Scientist: The target is the energy transducer TonB from Nitratidesulfovibrio: AAQPGTQWGGPAGVPGVGAQGTGAPGGAGPFGYAVHDVDVRPAVRRRVAPEYPDPARRTGTQGRVVLRLLVDENGHARHVSVLEATPDGIFDQCALDAVTRWSFTPGRRDGKAVPTWVHLPLRFDLTNR

The starting nanobody, numbered sequentially along its chain, is: QVQLQESGGGLVQAGGSLRLSCAASGSTFSIIFMGWYRQAPGKEREFVAAIDSDGITKYADSVKGRFTISRDNAKNTVYLQMNSLKPEDTAVYYCAVGTEPRTDDPYWGQGTQVTVSS

A model of the two together, with the target as the first chain:
């Protein structure tokens, strides 16, 4: 079964055309803080195991997927995308389908629930028995 | 890369209205939000309003009820309708566009001056 990793966070973004700056200096980003900028990090509240793809089960294929997502103020996953997948294209969709149904405790800053960007690693292995 | 073209600023009497526009071009497929910040002389840049790719809007408390943000997805353009303008709304208004993989380091426009006279 897949399980979340314990490392939350995201890589630095790509510089823009206009004047360069950090995100929201001195303040909240409108649609998300970096996880290191919150006082309380989001946590998984309810998880649904991804469906292991039948072709991968038959061939003994295992792997991992790293998702990027926004945990909103209400603990819902939004803007979920695949950052990495090994092997590519095998576990991507089942990971997306599962995590969009998860719920989280929201991140907090200054006592308020705030939207927070997280990376969520999932492992797919066939260890049973 | 995202290029931003802002327009719509100017001088207006208190109680008046202005409409700001910001058009994004280039690699726009990864845009998560488009929005506006403002900076008055001697003050820090502050959030004004933003809209995400799902249409969810957020506003600073100081502008709620007076400003309306909207987006034309076909043109990758965000608009800020500013009504009931007050002298304290005077600032340079900056378009901000957040993209994957980081929305905490947005692309910034060059800014457009809004001046509200009493």
């Amino acid at each position: 079964a897949a399980q979340p990793g314990t490392q939350w966070g995201g890589p630095a973004g790509v510089p823009g055309v206009g004047a360069q700056g950090t995100g929201a200096p001195g303040g909240a980003g409108p649609f998300g803080y970096a996880v290191h900028d919150v006082d309380v990090r989001p946590a998984v509240r309810r998880r649904v195991a991804p469906e292991y793809p039948d072709p991968a089960r038959r061939t003994g294929t295992q792997g991992r997927v790293v998702l990027r997502l926004l945990v909103d103020e209400n603990g819902h996953a939004r803007h979920v995308s695949v950052l990495e997948a090994t092997p590519d294209g095998i576990f991507d969709q089942c990971a997306l389908d599962a995590v969009t149904r998860w719920s989280f405790t929201p991140g907090r800053r200054d006592g308020k629930a705030v939207p927070t960007w997280v990376h969520l690693p999932l492992r797919f292995d066939l260890t049973n028995r | 890369q995202v290029q931003l073209q802002e327009s719509g600023g100017g001088l207006v009497q208190a109680g008046g209205s202005l409409r700001l526009s910001c058009a994004a071009s280039g690699s726009t497929f990864s845009i998560i939000f488009m929005g506006w910040y403002r900076q008055a002389p001697g003050k820090e840049r502050e959030f004004v309003a933003a809209i995400d790719s799902d249409g969810i809007t957020k506003y600073a408390d100081s502008v709620k009820g007076r400003f309306t943000i909207s987006r034309d997805n076909a043109k990758n353009t965000v608009y800020l309708q500013m009504n009931s303008l007050k002298p304290e709304d005077t600032a340079v208004y900056y378009c901000a566009v957040g993209t994957e993989p980081r929305t905490d380091d947005p692309y910034w426009g060059q800014g457009t001056q809004v001046t509200v006279s009493s």

Colleague: Every structure and binding outcome here is predicted, and none is measured.

Scientist: Is Asp104→Pro, in the binder's CDR3, worth keeping?

Colleague: Yes, predicted binding improves. Aspartate only grazes the target's Thr22, Gly23 and Ala34, whereas proline rests against its Tyr33, Ala34 and Trp117. A rigid, nonpolar ring probably suits that patch better than a charge. The binder's Ala96 and Pro106 also reach target Phe31. This variant becomes the template, the design that further mutations build on.

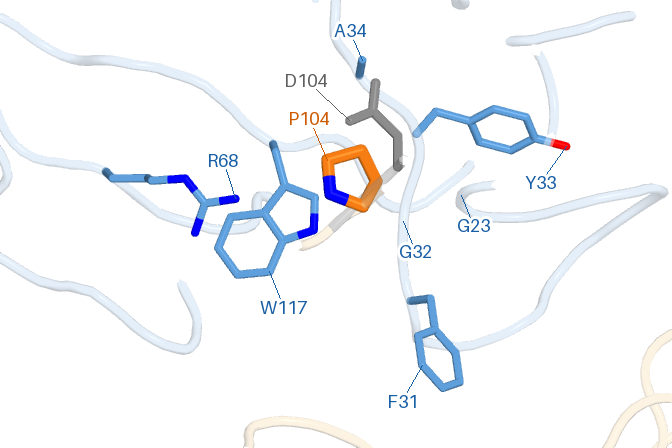
Asp104→Pro near target Tyr33, Ala34 and Trp117, with the old side chain gray, the new one orange and target residues blue. Only one of the repeated predictions is pictured each time, with dashes for its possible hydrogen bonds; the text follows the consensus of the predictions, so the two can differ.

Scientist: Is Asp105→Asn, next door, predicted to improve on the template?

Colleague: No, they are roughly equal. Aspartate skims the target's Gly18, Thr22 and Gly23, while the neutral asparagine leans on its Val14. The charge seems to matter little in this template, and Asp105 stays.

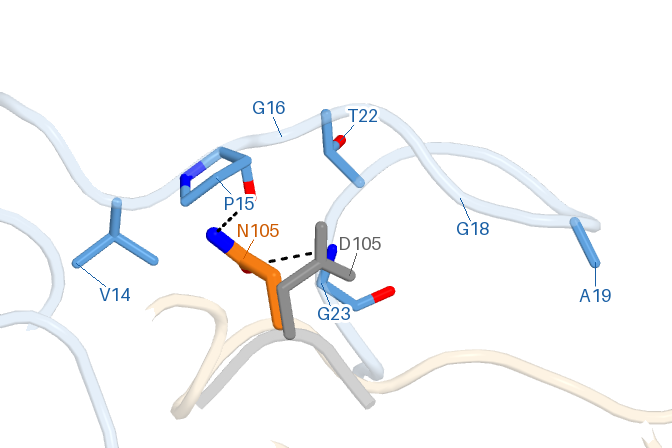
Asp105→Asn beside target Val14, Gly18, Thr22 and Gly23.

Scientist: After Phe33→Tyr + Lys58→Tyr, in CDR1 and CDR2, how well does the nanobody bind?

Colleague: Far less well, by prediction. Phe33 lies against the target's Pro30, Phe31, His79 and Trp117, while Lys58 touches its Pro30 and forms a salt bridge with its Glu73. The variant cannot be placed reliably. An added hydroxyl may fit poorly in Phe33's largely nonpolar surroundings, but either mutation could be responsible.

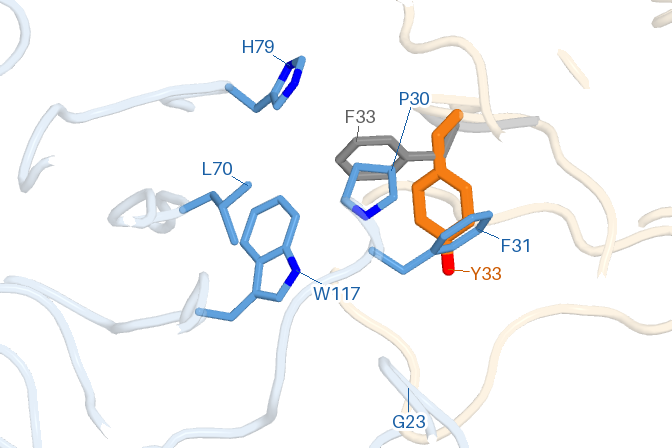
Phe33→Tyr laid onto the template's pose, among target Pro30, Phe31, His79 and Trp117.

Scientist: Does Phe33→Leu + Glu100→Asp bind more tightly than the template?

Colleague: No, it is predicted to bind much less tightly. Leucine removes the aromatic ring facing target Pro30 and Phe31, and aspartate shortens the CDR3 side chain that hydrogen-bonds to target Ser81. No dependable binding arrangement emerges, and this step cannot separate the two effects.

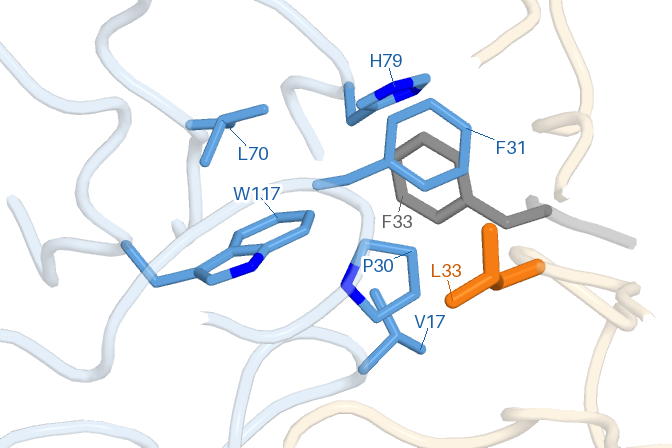
Phe33→Leu with target Pro30, Phe31, Leu70, His79 and Trp117.

Scientist: Would Gly98→Leu, in CDR3, be worth adopting?

Colleague: Yes, modelled binding improves. Glycine hardly reaches target Phe31, but leucine presses against both that ring and target Trp117, plausibly filling a hydrophobic gap. The binder's Phe33 also gains contact with target Leu70, although its Thr103 loses a backbone hydrogen bond to target Arg68. Leu98 joins the template.

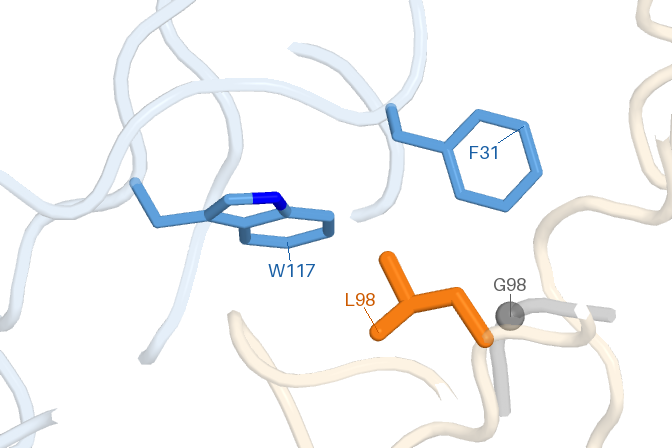
Gly98→Leu beside target Phe31 and Trp117.

Scientist: Is Glu100→Gln expected to be an improvement?

Colleague: No, it is a large setback. Glutamate makes a backbone hydrogen bond to target Arg68, and both touches and hydrogen-bonds to target Ser81. Glutamine keeps only the hydrogen bond to Ser81. Since the two are similar in size, the negative charge probably helps hold the loop near the arginine.

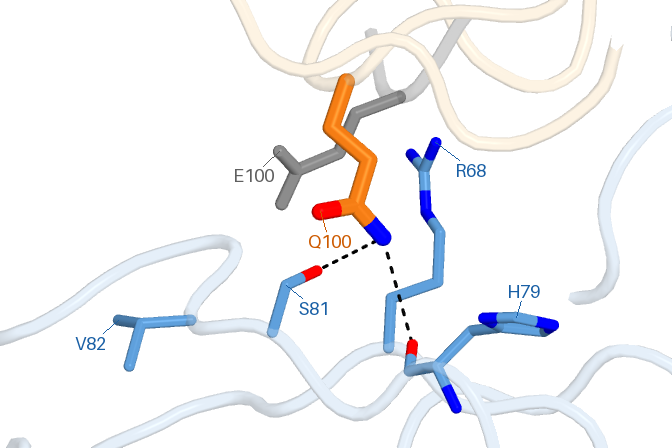
Glu100→Gln near target Arg68 and Ser81.

Scientist: How well does the nanobody bind after Phe33→Leu alone?

Colleague: Much less well, the prediction suggests. Phenylalanine nestles among the target's Pro30, Phe31, Leu70 and His79, and with leucine the complex has no trustworthy pose. This mutation is therefore damaging without any change at position 100. Being hydrophobic seems insufficient here, and the broad, flat ring may be what fits.

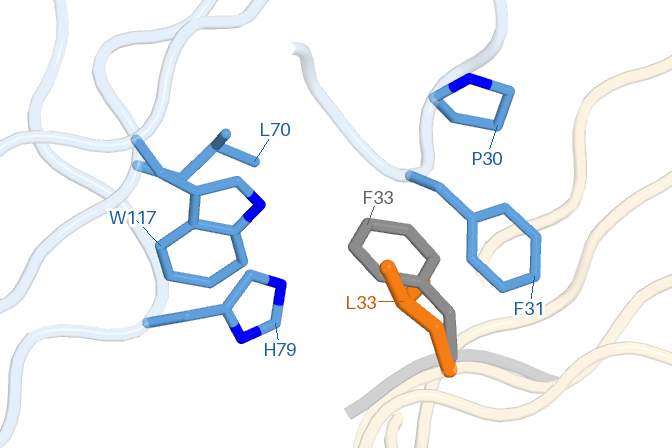
Phe33→Leu overlaid on the template's pose, with target Pro30, Phe31, Leu70 and His79.

Scientist: Does Lys58→Trp + Thr103→Val give tighter binding?

Colleague: Yes, tighter in the prediction. Tryptophan keeps lysine's contact with target Pro30 but gives up the salt bridge to Glu73. In CDR3, valine trades threonine's hydrogen bond to target Arg68 for packing against Arg68 and Pro11, while still touching Trp117.

Elsewhere, the binder's Tyr37, Pro104 and Asp105 gain contacts with target Ala19, Ala12 and Gly13, respectively. Its Asp54 loses a salt bridge to target Arg78, and its Glu100 loses the bond to Ser81. Broader packing may outweigh these polar losses, though neither mutation can be credited alone. Both enter the template.

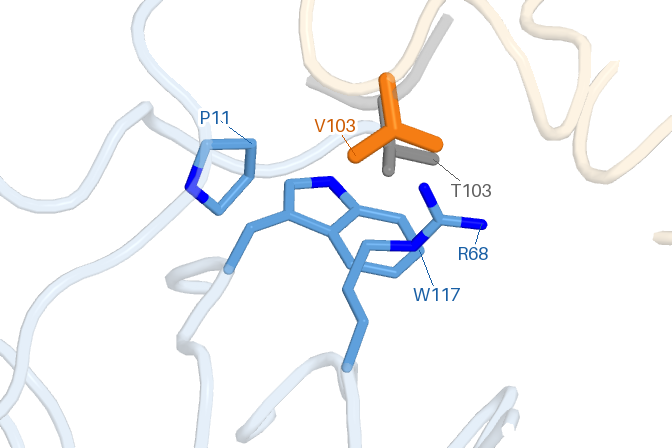
Thr103→Val with target Pro11, Arg68 and Trp117.

Scientist: Is Ala96→Phe, at the base of CDR3, worth keeping?

Colleague: No, computed binding declines sharply. Both residues touch target Phe31. The bonds from binder Asp54 and Glu100 return, but framework Tyr37 leaves target Ala19, and framework Trp108 loses its hydrogen bond to the target's Val17 backbone. The bulky ring may disturb how this stretch of the target lies against the nanobody.

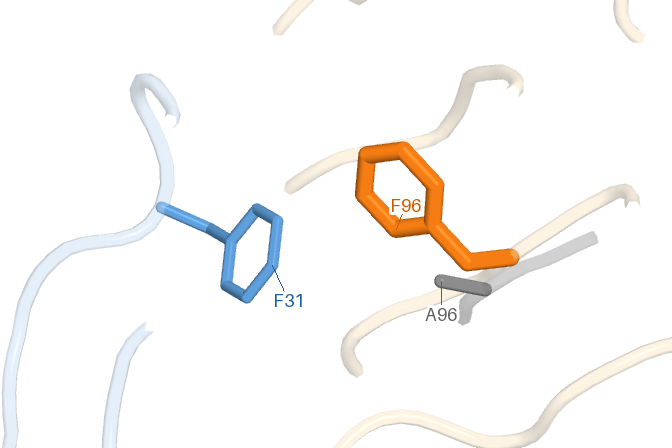
Ala96→Phe next to target Phe31.

Scientist: Is Asp52→Trp, in CDR2, predicted to improve on the template?

Colleague: No, it falls far behind. Aspartate forms a salt bridge with target Arg78, and both touches and hydrogen-bonds to target His79. Tryptophan removes the charge and adds considerable bulk at this polar spot, which may be why the variant finds no convincing placement.

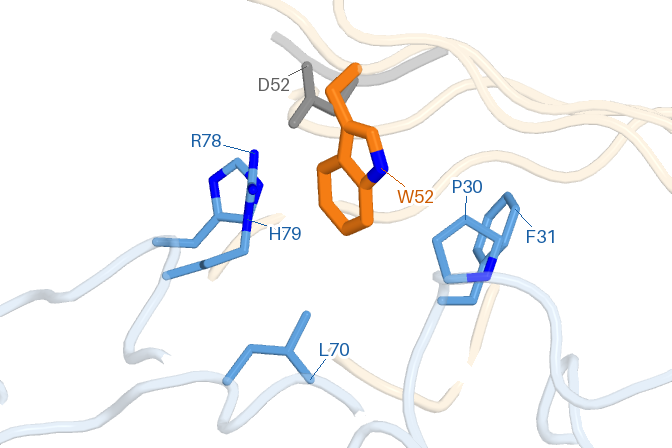
Asp52→Trp laid onto the template's pose, near target Arg78 and His79.

Scientist: After Pro104→Ile + Asp105→His, how well does it bind?

Colleague: Predicted binding is much weaker. Isoleucine retains proline's contacts with the target's Pro11, Ala34 and Trp117, but loses Ala12 and Gly13. In this template, Asp105 lies against target Gly13 and Val17 and hydrogen-bonds to the Val14 backbone, whereas histidine merely brushes the target. Both positions lose contact with the target's glycine-rich loop, so the blame cannot be divided.

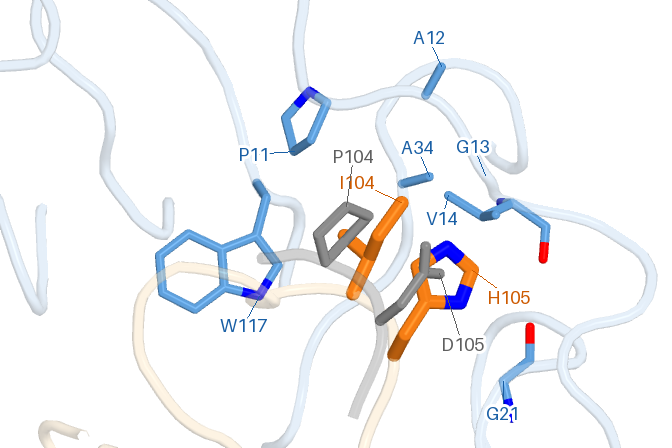
Pro104→Ile + Asp105→His with target Pro11, Ala12, Gly13, Val14 and Trp117.

Scientist: Does Gly35→Asp, in CDR1, bind more tightly than the template?

Colleague: No, far less tightly as modelled. Glycine makes only glancing contact with target Phe31, and the aspartate variant has no reliable pose. That faint contact explains little, but there may be no room for a charged side chain beside the aromatic ring.

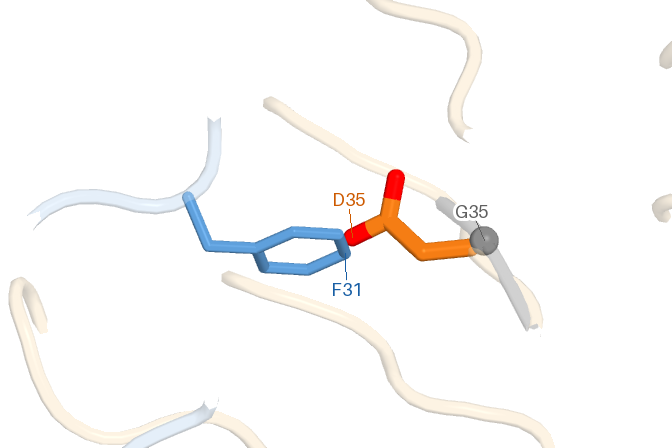
Gly35→Asp overlaid on the template's pose, beside target Phe31.

Scientist: Would Asp105→Thr be worth adopting?

Colleague: No, predicted binding drops steeply. Threonine loses aspartate's hold on the target's Gly13, Val14 and Val17, only skims its Pro15, and the pose shifts. The branched side chain may be poorly shaped for bonding to that backbone. Asparagine's neutral result is compatible with this, since it resembles aspartate in shape and comes from a template where this position is scarcely engaged.

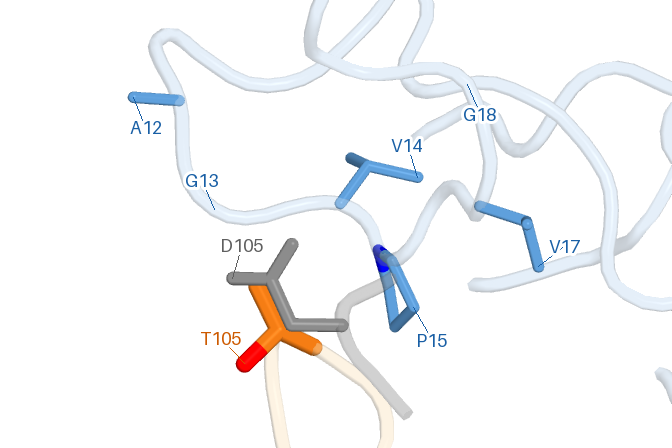
Asp105→Thr near target Gly13, Val14, Pro15 and Val17.

Scientist: Is Pro104→Gly expected to be an improvement?

Colleague: No, it is a major loss. Proline contacts the target's Pro11, Ala12, Gly13, Ala34 and Trp117, while glycine just grazes Thr22, Ala34 and Trp117. The binder's neighbouring Asp105 also lets go of target Val14 and Val17. Proline probably supplies both a packing surface and the stiffness that positions its neighbour.

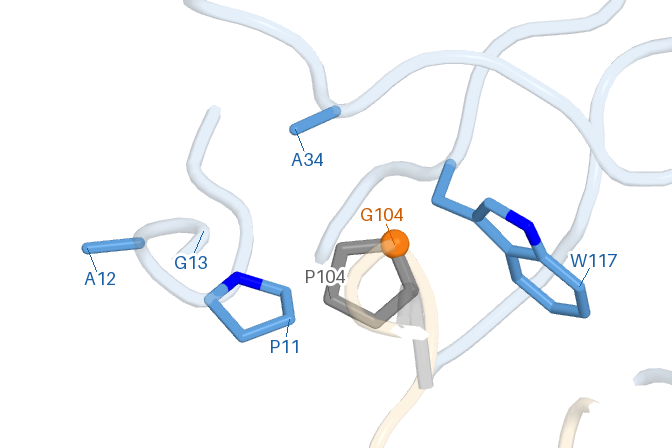
Pro104→Gly among target Pro11, Ala12, Gly13, Ala34 and Trp117.

Scientist: How well does it bind after Ile32→Tyr + Pro106→Val?

Colleague: Far less well, according to the prediction. In CDR1, Ile32 sits against target His79 and Trp117, and in CDR3, Pro106 meets target Gly18, Ala19 and Phe31. The variant's position on the target is uncertain. Tyrosine might crowd its site or valine might loosen the loop, but neither is examined alone.

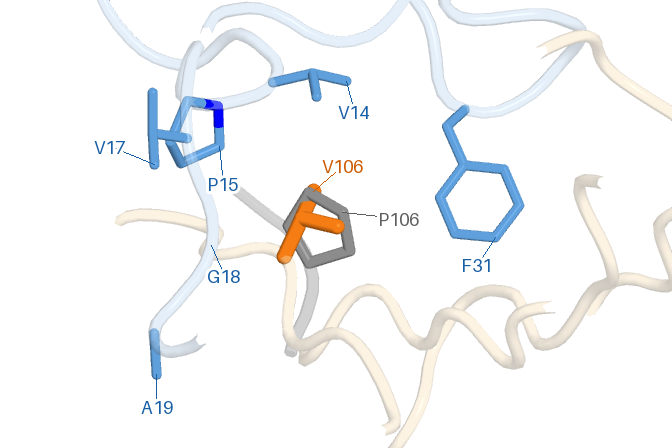
Pro106→Val near target Gly18, Ala19 and Phe31.

Scientist: Does Phe33→Met give tighter binding?

Colleague: No, computed binding is much looser. Methionine keeps phenylalanine's contacts with target Pro30 and Phe31 but misses Leu70 and His79. The pose moves, and binder Val103 and Pro104 both lose target Pro11. As with leucine, a nonaromatic chain seems unable to replace the ring.

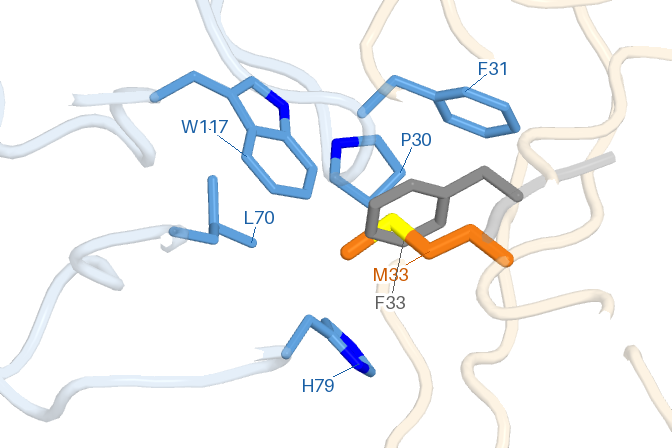
Phe33→Met with target Pro30, Phe31, Leu70 and His79.

Scientist: Is Leu98→His worth keeping?

Colleague: No, modelled binding declines greatly. Leucine spans target Phe31 and Trp117, while histidine touches only Phe31. The nanobody shifts, and its Ile32 also loses Trp117. A polar ring appears less suited than a nonpolar chain to the space between these aromatics.

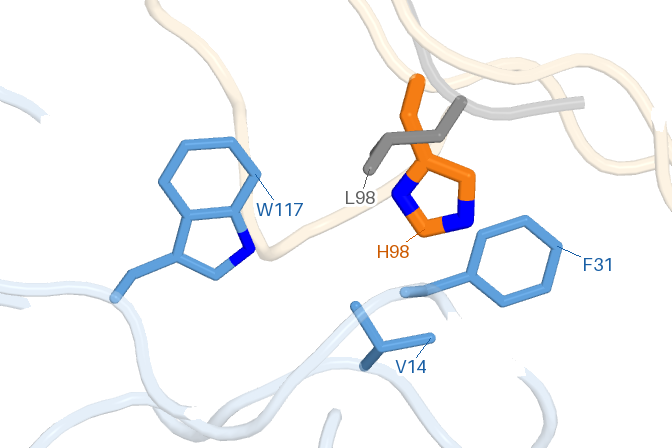
Leu98→His beside target Phe31 and Trp117.

Scientist: Is Glu100→Asn + Pro104→Gly predicted to improve on the template?

Colleague: No, it is far worse. Asparagine hydrogen-bonds to target Arg68 and Ser81, but lacks the salt bridge that glutamate now makes with Arg68. Glycine again gives up proline's packing. Because Pro104→Gly is very damaging alone, asparagine's share is unclear.

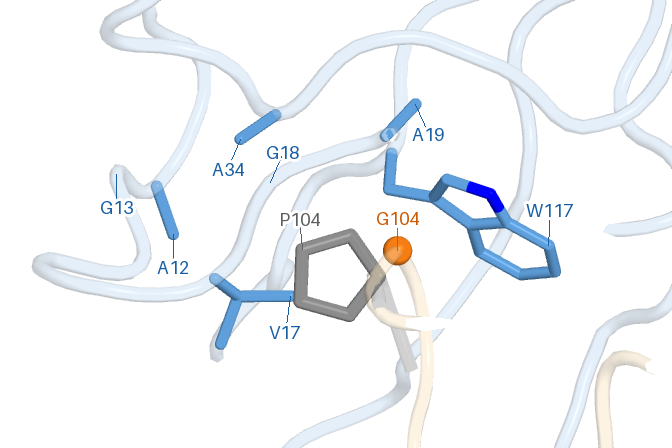
Pro104→Gly in the double mutant, near target Gly18, Ala19 and Trp117.

Scientist: Which design is best overall?

Colleague: The template carrying Lys58→Trp + Gly98→Leu + Thr103→Val + Asp104→Pro. It is predicted to bind far better than the starting nanobody, with a confidently modelled interface. Its sequence is: QVQLQESGGGLVQAGGSLRLSCAASGSTFSIIFMGWYRQAPGKEREFVAAIDSDGITWYADSVKGRFTISRDNAKNTVYLQMNSLKPEDTAVYYCAVLTEPRVPDPYWGQGTQVTVSS

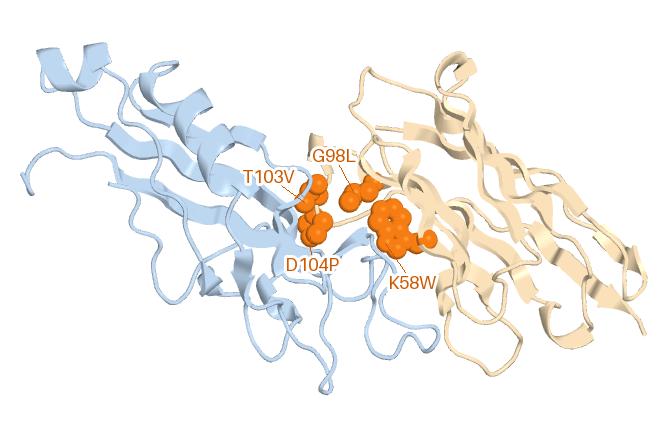
The whole final complex, with the target pale blue, the binder pale orange and side chains that differ from the start as orange spheres.

Scientist: What does this target want from a binder?

Colleague: The predictions favor close nonpolar packing around the target's Pro30, Phe31 and Trp117. On the binder, that means phenylalanine at 33, leucine at 98 and a rigid proline at 104. Trp58 and Val103 are favored as a pair, and Ile32 and Pro106 add packing, though their separate contributions are unknown.

Around that core, the predictions favor acidic binder residues: Asp52 facing target Arg78 and His79, Glu100 facing Arg68, and Asp105 at the Val14 backbone. Contact with the target's glycine-rich loop also looks worth preserving, since many weaker variants separate binder Tyr37 from target Ala19.

They argue against bulky rings at binder positions 52 and 96, an acid at 35, a polar ring at 98, a flexible glycine at 104 and threonine at 105. Even conservative-looking swaps, such as Phe33→Leu or Glu100→Gln, carry a large predicted cost.